# An antibody Fv against a rhodanese domain-containing protein

Our starting design was an antibody Fv that rested its heavy-chain loops on a largely helical face of the target, a rhodanese domain-containing protein from Pseudomonadota. The structures were modeled, so read every binding effect as a prediction rather than a measurement.

Target: MITQIDIKDFTPSANKTIYDVRDEANYKAGHIEYAQNQPIETLDQALLDSTTGDVYVLCGGGTKAERACTLLNEIDPTRNIIHITGGTRGAKALGMPIISESDKS

Starting design: VH: EVQLVQSGAEVKKPGSSVKVSCKASGGSFRISRTSWVRQAPGQGLEWMGGILPIFDLANYAQKFQGRVTITADESTSTAYMELSSLRSEDTAVYYCARLDLRRHKKESWGQGTLVTVSS VL: NFMLTQPHSVSESPGKTVTISCTRSSGSITSRYVYWYQQRPGSAPTTVIYRGSDRPSGVPDRFSGSIDSSSNSASLTISGLKTEDEADYYCQSKENGSSYMVFGGGTKLTVL

Predicted complex (target, then binder):
């Protein structure tokens, strides 16, 4: 099933499964804490089976994440897929910590 | 198991277009990737592009960008590949291959479609 | 953008073991994206290994796949060779986060 949470009400945590479904370049340029980069093209049953519990999904603003949630729900209707609405742009606007990996040295 | 049936062989003149179909039976067409792969006589396998029907969004190899169009019709469980501006070098067997995202076991391959480009 | 390099041909006697290599030129090879295909003359390819080491139903357990991250390569190993194993073999992989498939040049296996 698919449910929603607004980014303003979301607390990133190491014990949550958080997928940022943007391409690698956009992810490395800035992402919320604890988000894994899982570009929408990588989503499949094997990825879901490697995790337990709820799966949180975000992108830049919401459109790509909405597509990803639809795909994940069709792959496994029994998992709780949570769309983080507002996405990374919303996180930036709220002043949430943003991790940048573009300059690793 | 998924079965893939492709349209029949075609003979084309240079400068024309060809559209090859790939009809799937079984599985979940919407969440299965369909890839198009060609093989020129005596040569290896070459990826042309693919589509995931749930998104109705195709990706193409750079070599074929601008000449290839890949589409999917969910109502008939059929994927299509159209190659335009045909040249003799496009003479090949064209295969479709399908990977079901839920069943991550193996790709199913169509029987192949021979396209011959000659004047 | 990477290449997969396979030997052009290999040969071995029935009952013996052969290993076909597949070396990735740039970026790390990962088992999740490695596939091996068998193609007999005049036939469509068939999958013999997926995700680096998994066998589809109906593929004999004498077919095995492995990854060597230190050499950035995948291998297909066929033990107990049979004359029916004579075919062309292709490795395939893709870039992380992409649907773009890259094929190796293929290896002709001759069983003498």

HC and LC mark the antibody's heavy and light chains, each numbered sequentially. In CDR-H1, HC R30 formed a salt bridge with target E74, while HC I31 lay against target L71, E74 and I75. In CDR-H2, HC I54 and F55 together covered target I40, R67, T70, L71 and E74. CDR-H3 spanned target D44 to A46 and reached L71 and I75.

## 1. HC R33N+I54N

HC R33 had grazed target I40 and E41, and HC I54 had rested on target T70, L71 and E74. The double asparagine variant was predicted to be strongly deleterious and could not be placed reliably. Lost hydrophobic packing may have contributed, and the start remained the working design.

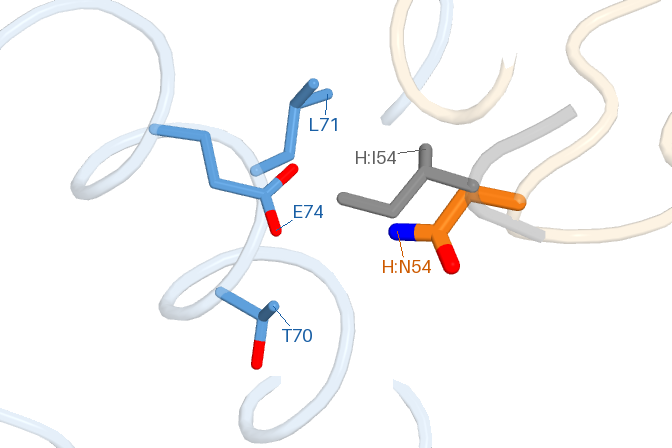
HC I54N is shown beside target T70, L71 and E74, with the old side chain gray, the new one orange and target residues blue. Only one of the repeated predictions is pictured each time, with dashes for its possible hydrogen bonds; a bond that most other predictions lack is treated as absent in the text.

## 2. HC D100E+L101Y

In CDR-H3, HC D100 had made no lasting contact. HC L101 had touched target D44, L71 and I75 and shared a backbone hydrogen bond with Q45. The variant came out ahead in the prediction and became the working design.

The pose shifted. HC Y101 lay on target Q45 and A46, and HC R103 gained salt bridges to target D49 and D76. These perhaps outweighed packing lost by HC I54 and R102, and the like charges of HC E100 and target D44 sitting close. Neither replacement could be credited alone.

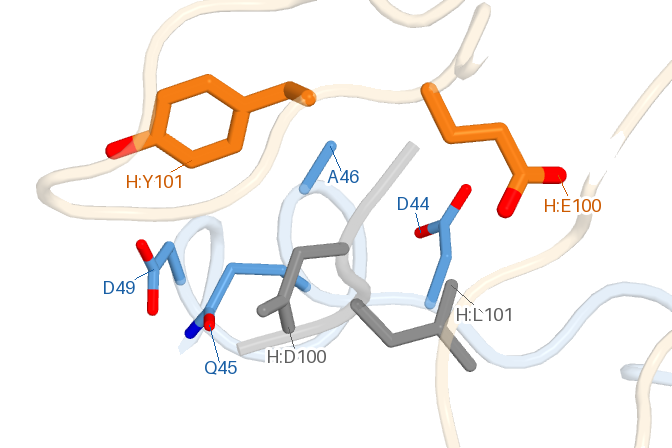
HC D100E+L101Y appears with target D44, Q45, A46 and D49, the old binder overlaid on the new pose.

## 3. HC I31L

HC I31, which had contacted target L71, E74 and I75, became its isomer leucine. This variant outperformed the working design in silico and was carried forward.

HC L31 now met target T70 and E74. HC I54 gained target R67, and HC R33 moved its hydrogen bond from the backbone of target E41 to that of I40. Moving the side-chain branch probably let the loops settle differently, even though HC R30 lost its salt bridge and approached the like-charged target R67.

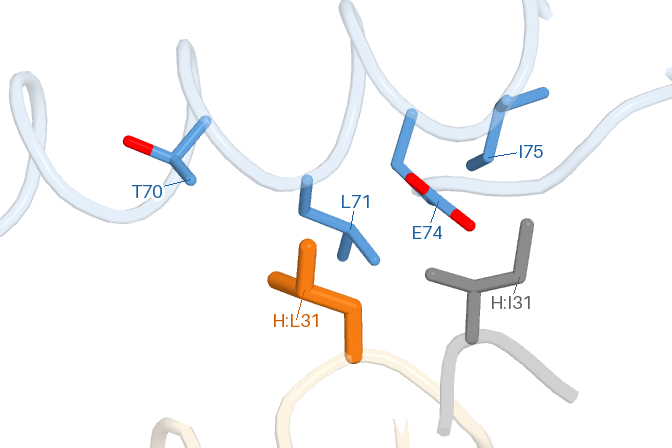
HC I31L is shown with target T70, L71, E74 and I75.

## 4. HC L31I+L57Y

HC L31, against target T70 and E74, returned to isoleucine, while CDR-H2's HC L57, against target I40 and E41, became tyrosine. By the model, the variant was far less likely to bind. The earlier CDR-H1 contacts returned, and HC Y57 kept only target E41. The reversal probably explained some of the loss, leaving tyrosine's share uncertain.

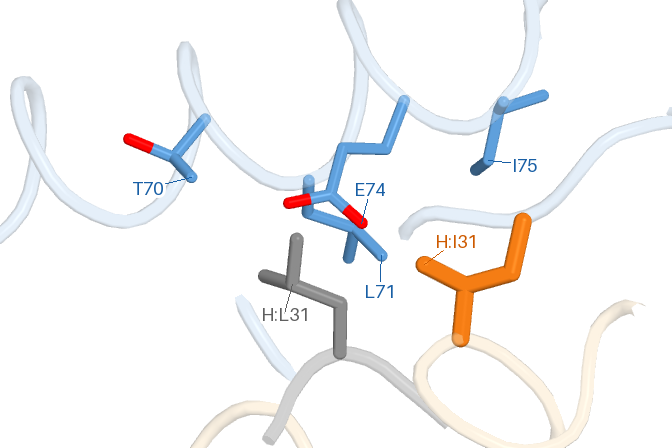
HC L31I is shown with target T70, L71, E74 and I75.

## 5. LC G97Y

In CDR-L3, LC G97 had only brushed target E41 and T42. Tyrosine there underperformed in silico. It merely grazed T42, while LC Y33 switched its hydrogen bond from target D44 to D49, and LC R32 left target A46 for a salt bridge with D44. Replacing the flexible glycine may have displaced neighboring CDR-L1.

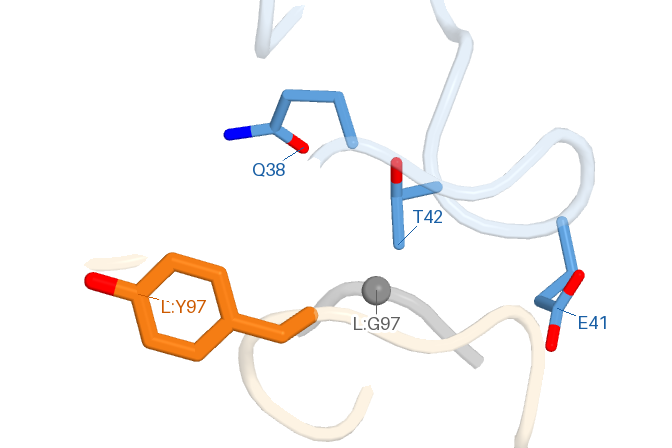
LC G97Y appears beside target Q38, E41 and T42.

## 6. HC E100Y

HC E100 had made only glancing contact with target L43 and D44. Tyrosine was predicted to be strongly deleterious. It found no stable partner, HC R33 lost its hydrogen bond to target I40, and HC L57 came off target E41, suggesting an indirect effect on how the loops sat.

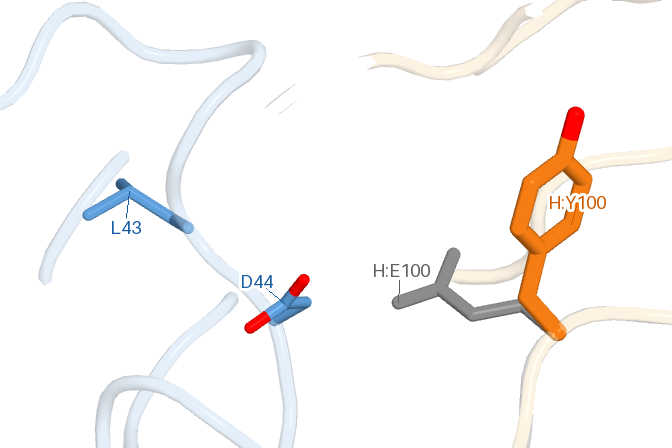
HC E100Y is shown near target L43 and D44.

## 7. HC H104I + LC R32K

HC H104 had leaned on target P77, and LC R32 on target A46. This pair came out far behind in the prediction. With no dependable pose, contacts could not tell us which replacement was responsible.

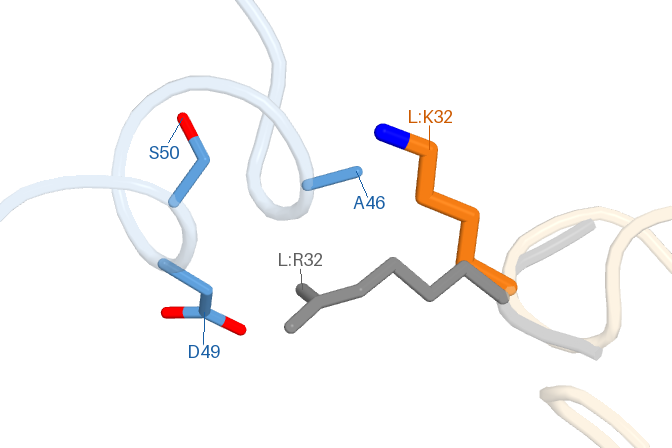
LC R32K appears with target A46, D49 and S50, the variant overlaid on the earlier pose.

## 8. HC S28N+R103Q

HC S28 had skimmed target E74, while HC R103 had made a backbone hydrogen bond with target Q45 and a salt bridge with D49. The variant underperformed badly in silico.

HC N28 still skimmed target E74, but HC Q103 only grazed target Q45 and I75, and HC R33 lost its bond to target I40. Removing the positive charge opposite D49 was the likeliest cause, though it was not tested alone.

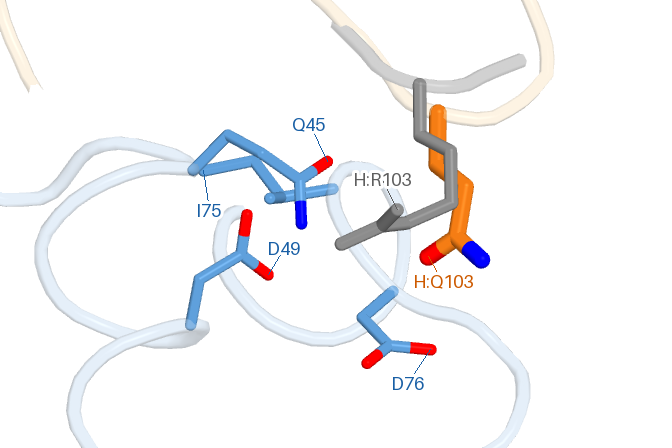
HC R103Q is shown with target Q45, D49, I75 and D76.

## 9. HC I54M+Y101N

HC I54 had sat against target R67 and T70, and HC Y101 against target Q45. The model made this variant much less likely to bind. HC M54 kept its partners and added a backbone hydrogen bond with target R67, while HC N101 bonded backbone to backbone with target Q45. Losing the aromatic ring's packing may have mattered, but the contacts did not clearly explain the drop.

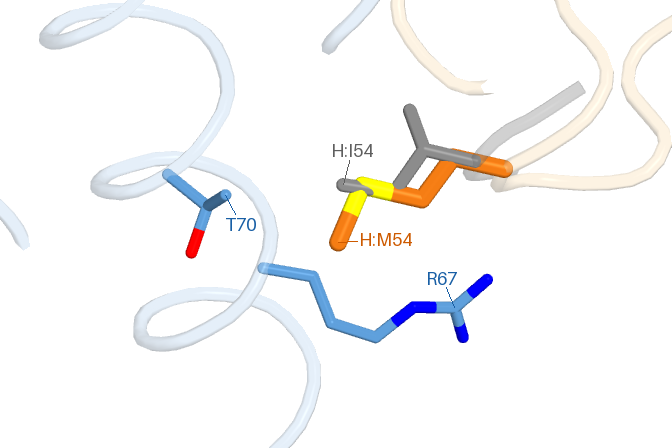
HC I54M appears beside target R67 and T70.

## 10. HC E100Q

HC E100, at the fringe of target L43 and D44, became the similarly sized but uncharged glutamine. The variant fell far behind in the prediction. HC Q100 held no lasting contact, and HC R33 again lost its bond to target I40. The carboxylate may have helped organize the antibody's own loops, since its target contacts did not explain its value.

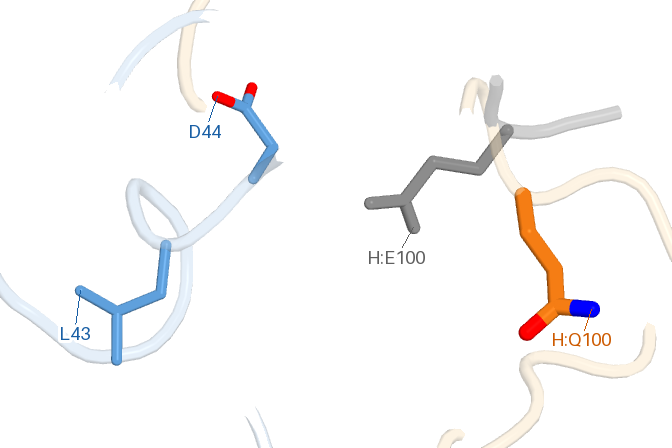
HC E100Q is shown near target L43 and D44.

## 11. LC G97S

LC G97, lightly touching target E41 and T42, became serine. The replacement was predicted to be deleterious. Serine grazed only T42, CDR-L1 changed partners as it had with tyrosine, and HC R33 let go of target I40. That so small a residue also hurt suggested a need for glycine's backbone freedom.

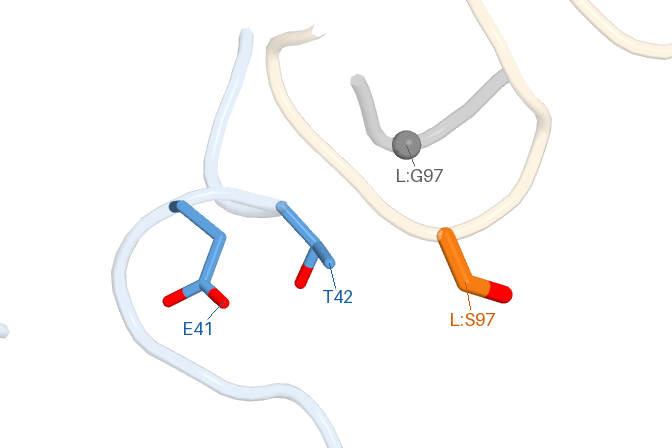
LC G97S appears beside target E41 and T42.

## 12. LC G97S+M101W

Here serine replaced LC G97, near target E41 and T42, and tryptophan replaced LC M101, which had no regular target partner. The pair underperformed severely in silico. LC S97 brushed target T42, LC W101 made no lasting contact, and HC R33 gained a bond to the target E41 backbone. Tryptophan may have crowded the antibody internally, although the contacts left that open.

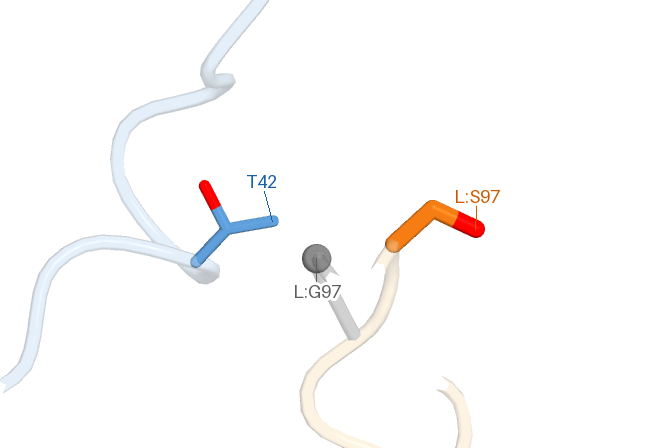
LC G97S is shown with target T42, the old binder overlaid on the new pose.

## 13. HC E100N + LC G97Y

Both old residues had touched lightly, HC E100 at target L43 and D44, and LC G97 at target E41 and T42. The combination was predicted to be highly deleterious, and its placement was uncertain. Given the single replacements at these positions, both probably contributed.

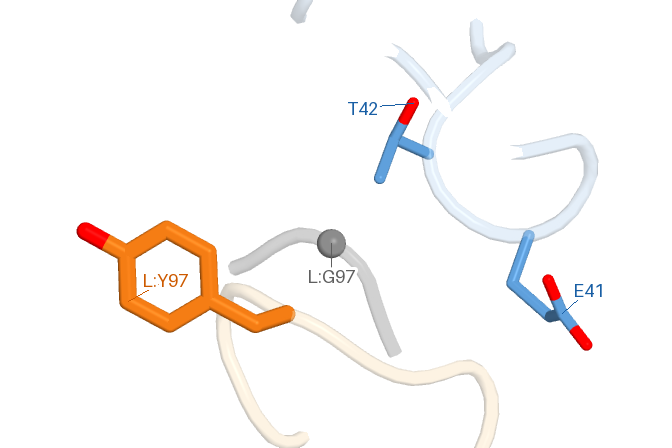
LC G97Y appears with target E41 and T42, the variant overlaid on the earlier pose.

## 14. HC R102L+R103T

HC R102 had lain against target I75, and HC R103 had engaged target Q45 and D49. Binding became far less likely, by the model, and no trustworthy pose emerged. Removing both arginines plausibly cost attraction to this acidic surface.

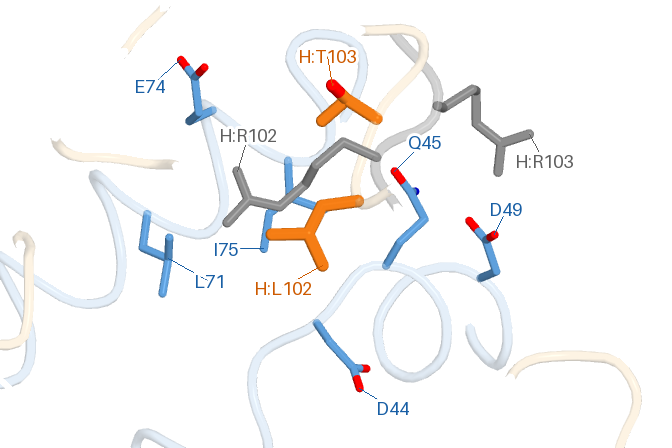
HC R102L+R103T is overlaid on the earlier pose, with target D44, Q45, D49, L71, E74 and I75.

## 15. LC Y33A

LC Y33 had hydrogen-bonded to target D44 and rested on A46. Alanine came out behind in the prediction. Those contacts vanished, as did the bond from HC R33 to target I40. A methyl group was presumably too short to stand in for the ring and its hydroxyl.

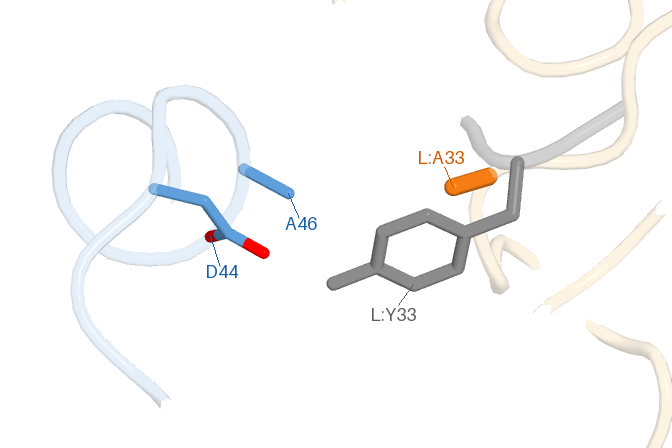
LC Y33A is shown with target D44 and A46.

## 16. LC G97D

LC G97, at the edge of target E41 and T42, became aspartate. This variant underperformed by a wide margin in silico and had no reliable placement. Repulsion from target E41 may have added to the cost of losing glycine.

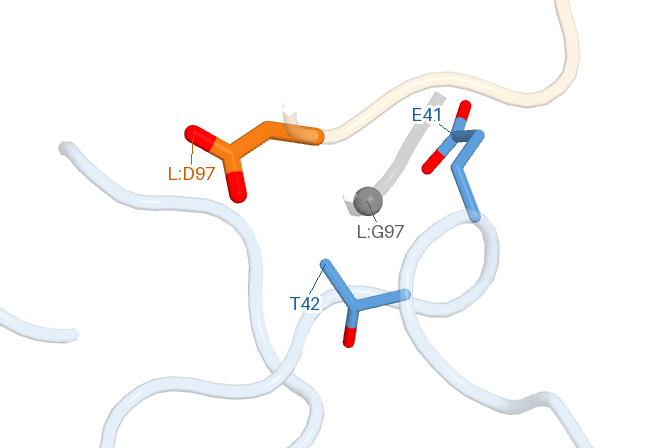
LC G97D appears with target E41 and T42, the variant overlaid on the earlier pose.

## 17. HC L57F + LC R32K

HC L57 had covered target I40 and E41, and LC R32 had touched target A46. The pair was predicted to be about neutral, and the working design stayed unchanged. Both new residues kept those partners, and LC Y33 added packing against target D44. Preserving a hydrophobe and a positive charge apparently sufficed, which hinted that HC H104I was the costlier replacement in variant 7.

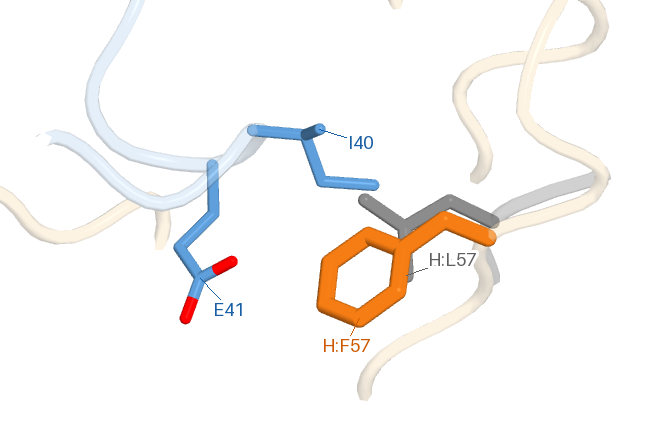
HC L57F is shown beside target I40 and E41.

## The final design

The best design was variant 3, carrying HC I31L+D100E+L101Y. It came out far ahead of the start in the prediction, with a confidently modeled interface.

Final design: VH: EVQLVQSGAEVKKPGSSVKVSCKASGGSFRLSRTSWVRQAPGQGLEWMGGILPIFDLANYAQKFQGRVTITADESTSTAYMELSSLRSEDTAVYYCARLEYRRHKKESWGQGTLVTVSS VL: NFMLTQPHSVSESPGKTVTISCTRSSGSITSRYVYWYQQRPGSAPTTVIYRGSDRPSGVPDRFSGSIDSSSNSASLTISGLKTEDEADYYCQSKENGSSYMVFGGGTKLTVL

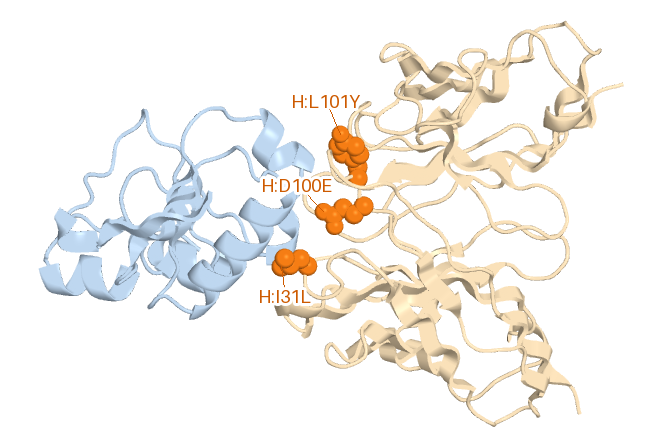
The whole complex shows the target in pale blue and the binder in pale orange, with side chains that differ from the start as orange spheres.

## What this target wants from a binder

The predictions favored hydrophobic side chains on the helices: leucine over isoleucine at HC 31, against target T70 and E74, with HC I54 and F55 around target R67. HC 57 appeared to accept leucine or phenylalanine over target I40 and E41.

They also favored positive charges facing the target's acids, with HC R103 at D49, HC K105 at E74 and LC K94 at D44. HC R102 and H104 lay against target I75 and P77, respectively. The tyrosines HC Y101 and LC Y33 covered target D44 to A46, and HC R33 supplied a hydrogen bond to the target I40 backbone that many lower-ranked variants lost.

Finally, light contact did not make a position free to change, for the predictions favored keeping glutamate at HC 100 and glycine at LC 97. They argued against stripping the CDR-H3 arginines, truncating LC Y33, or placing an acid at LC 97 beside target E41.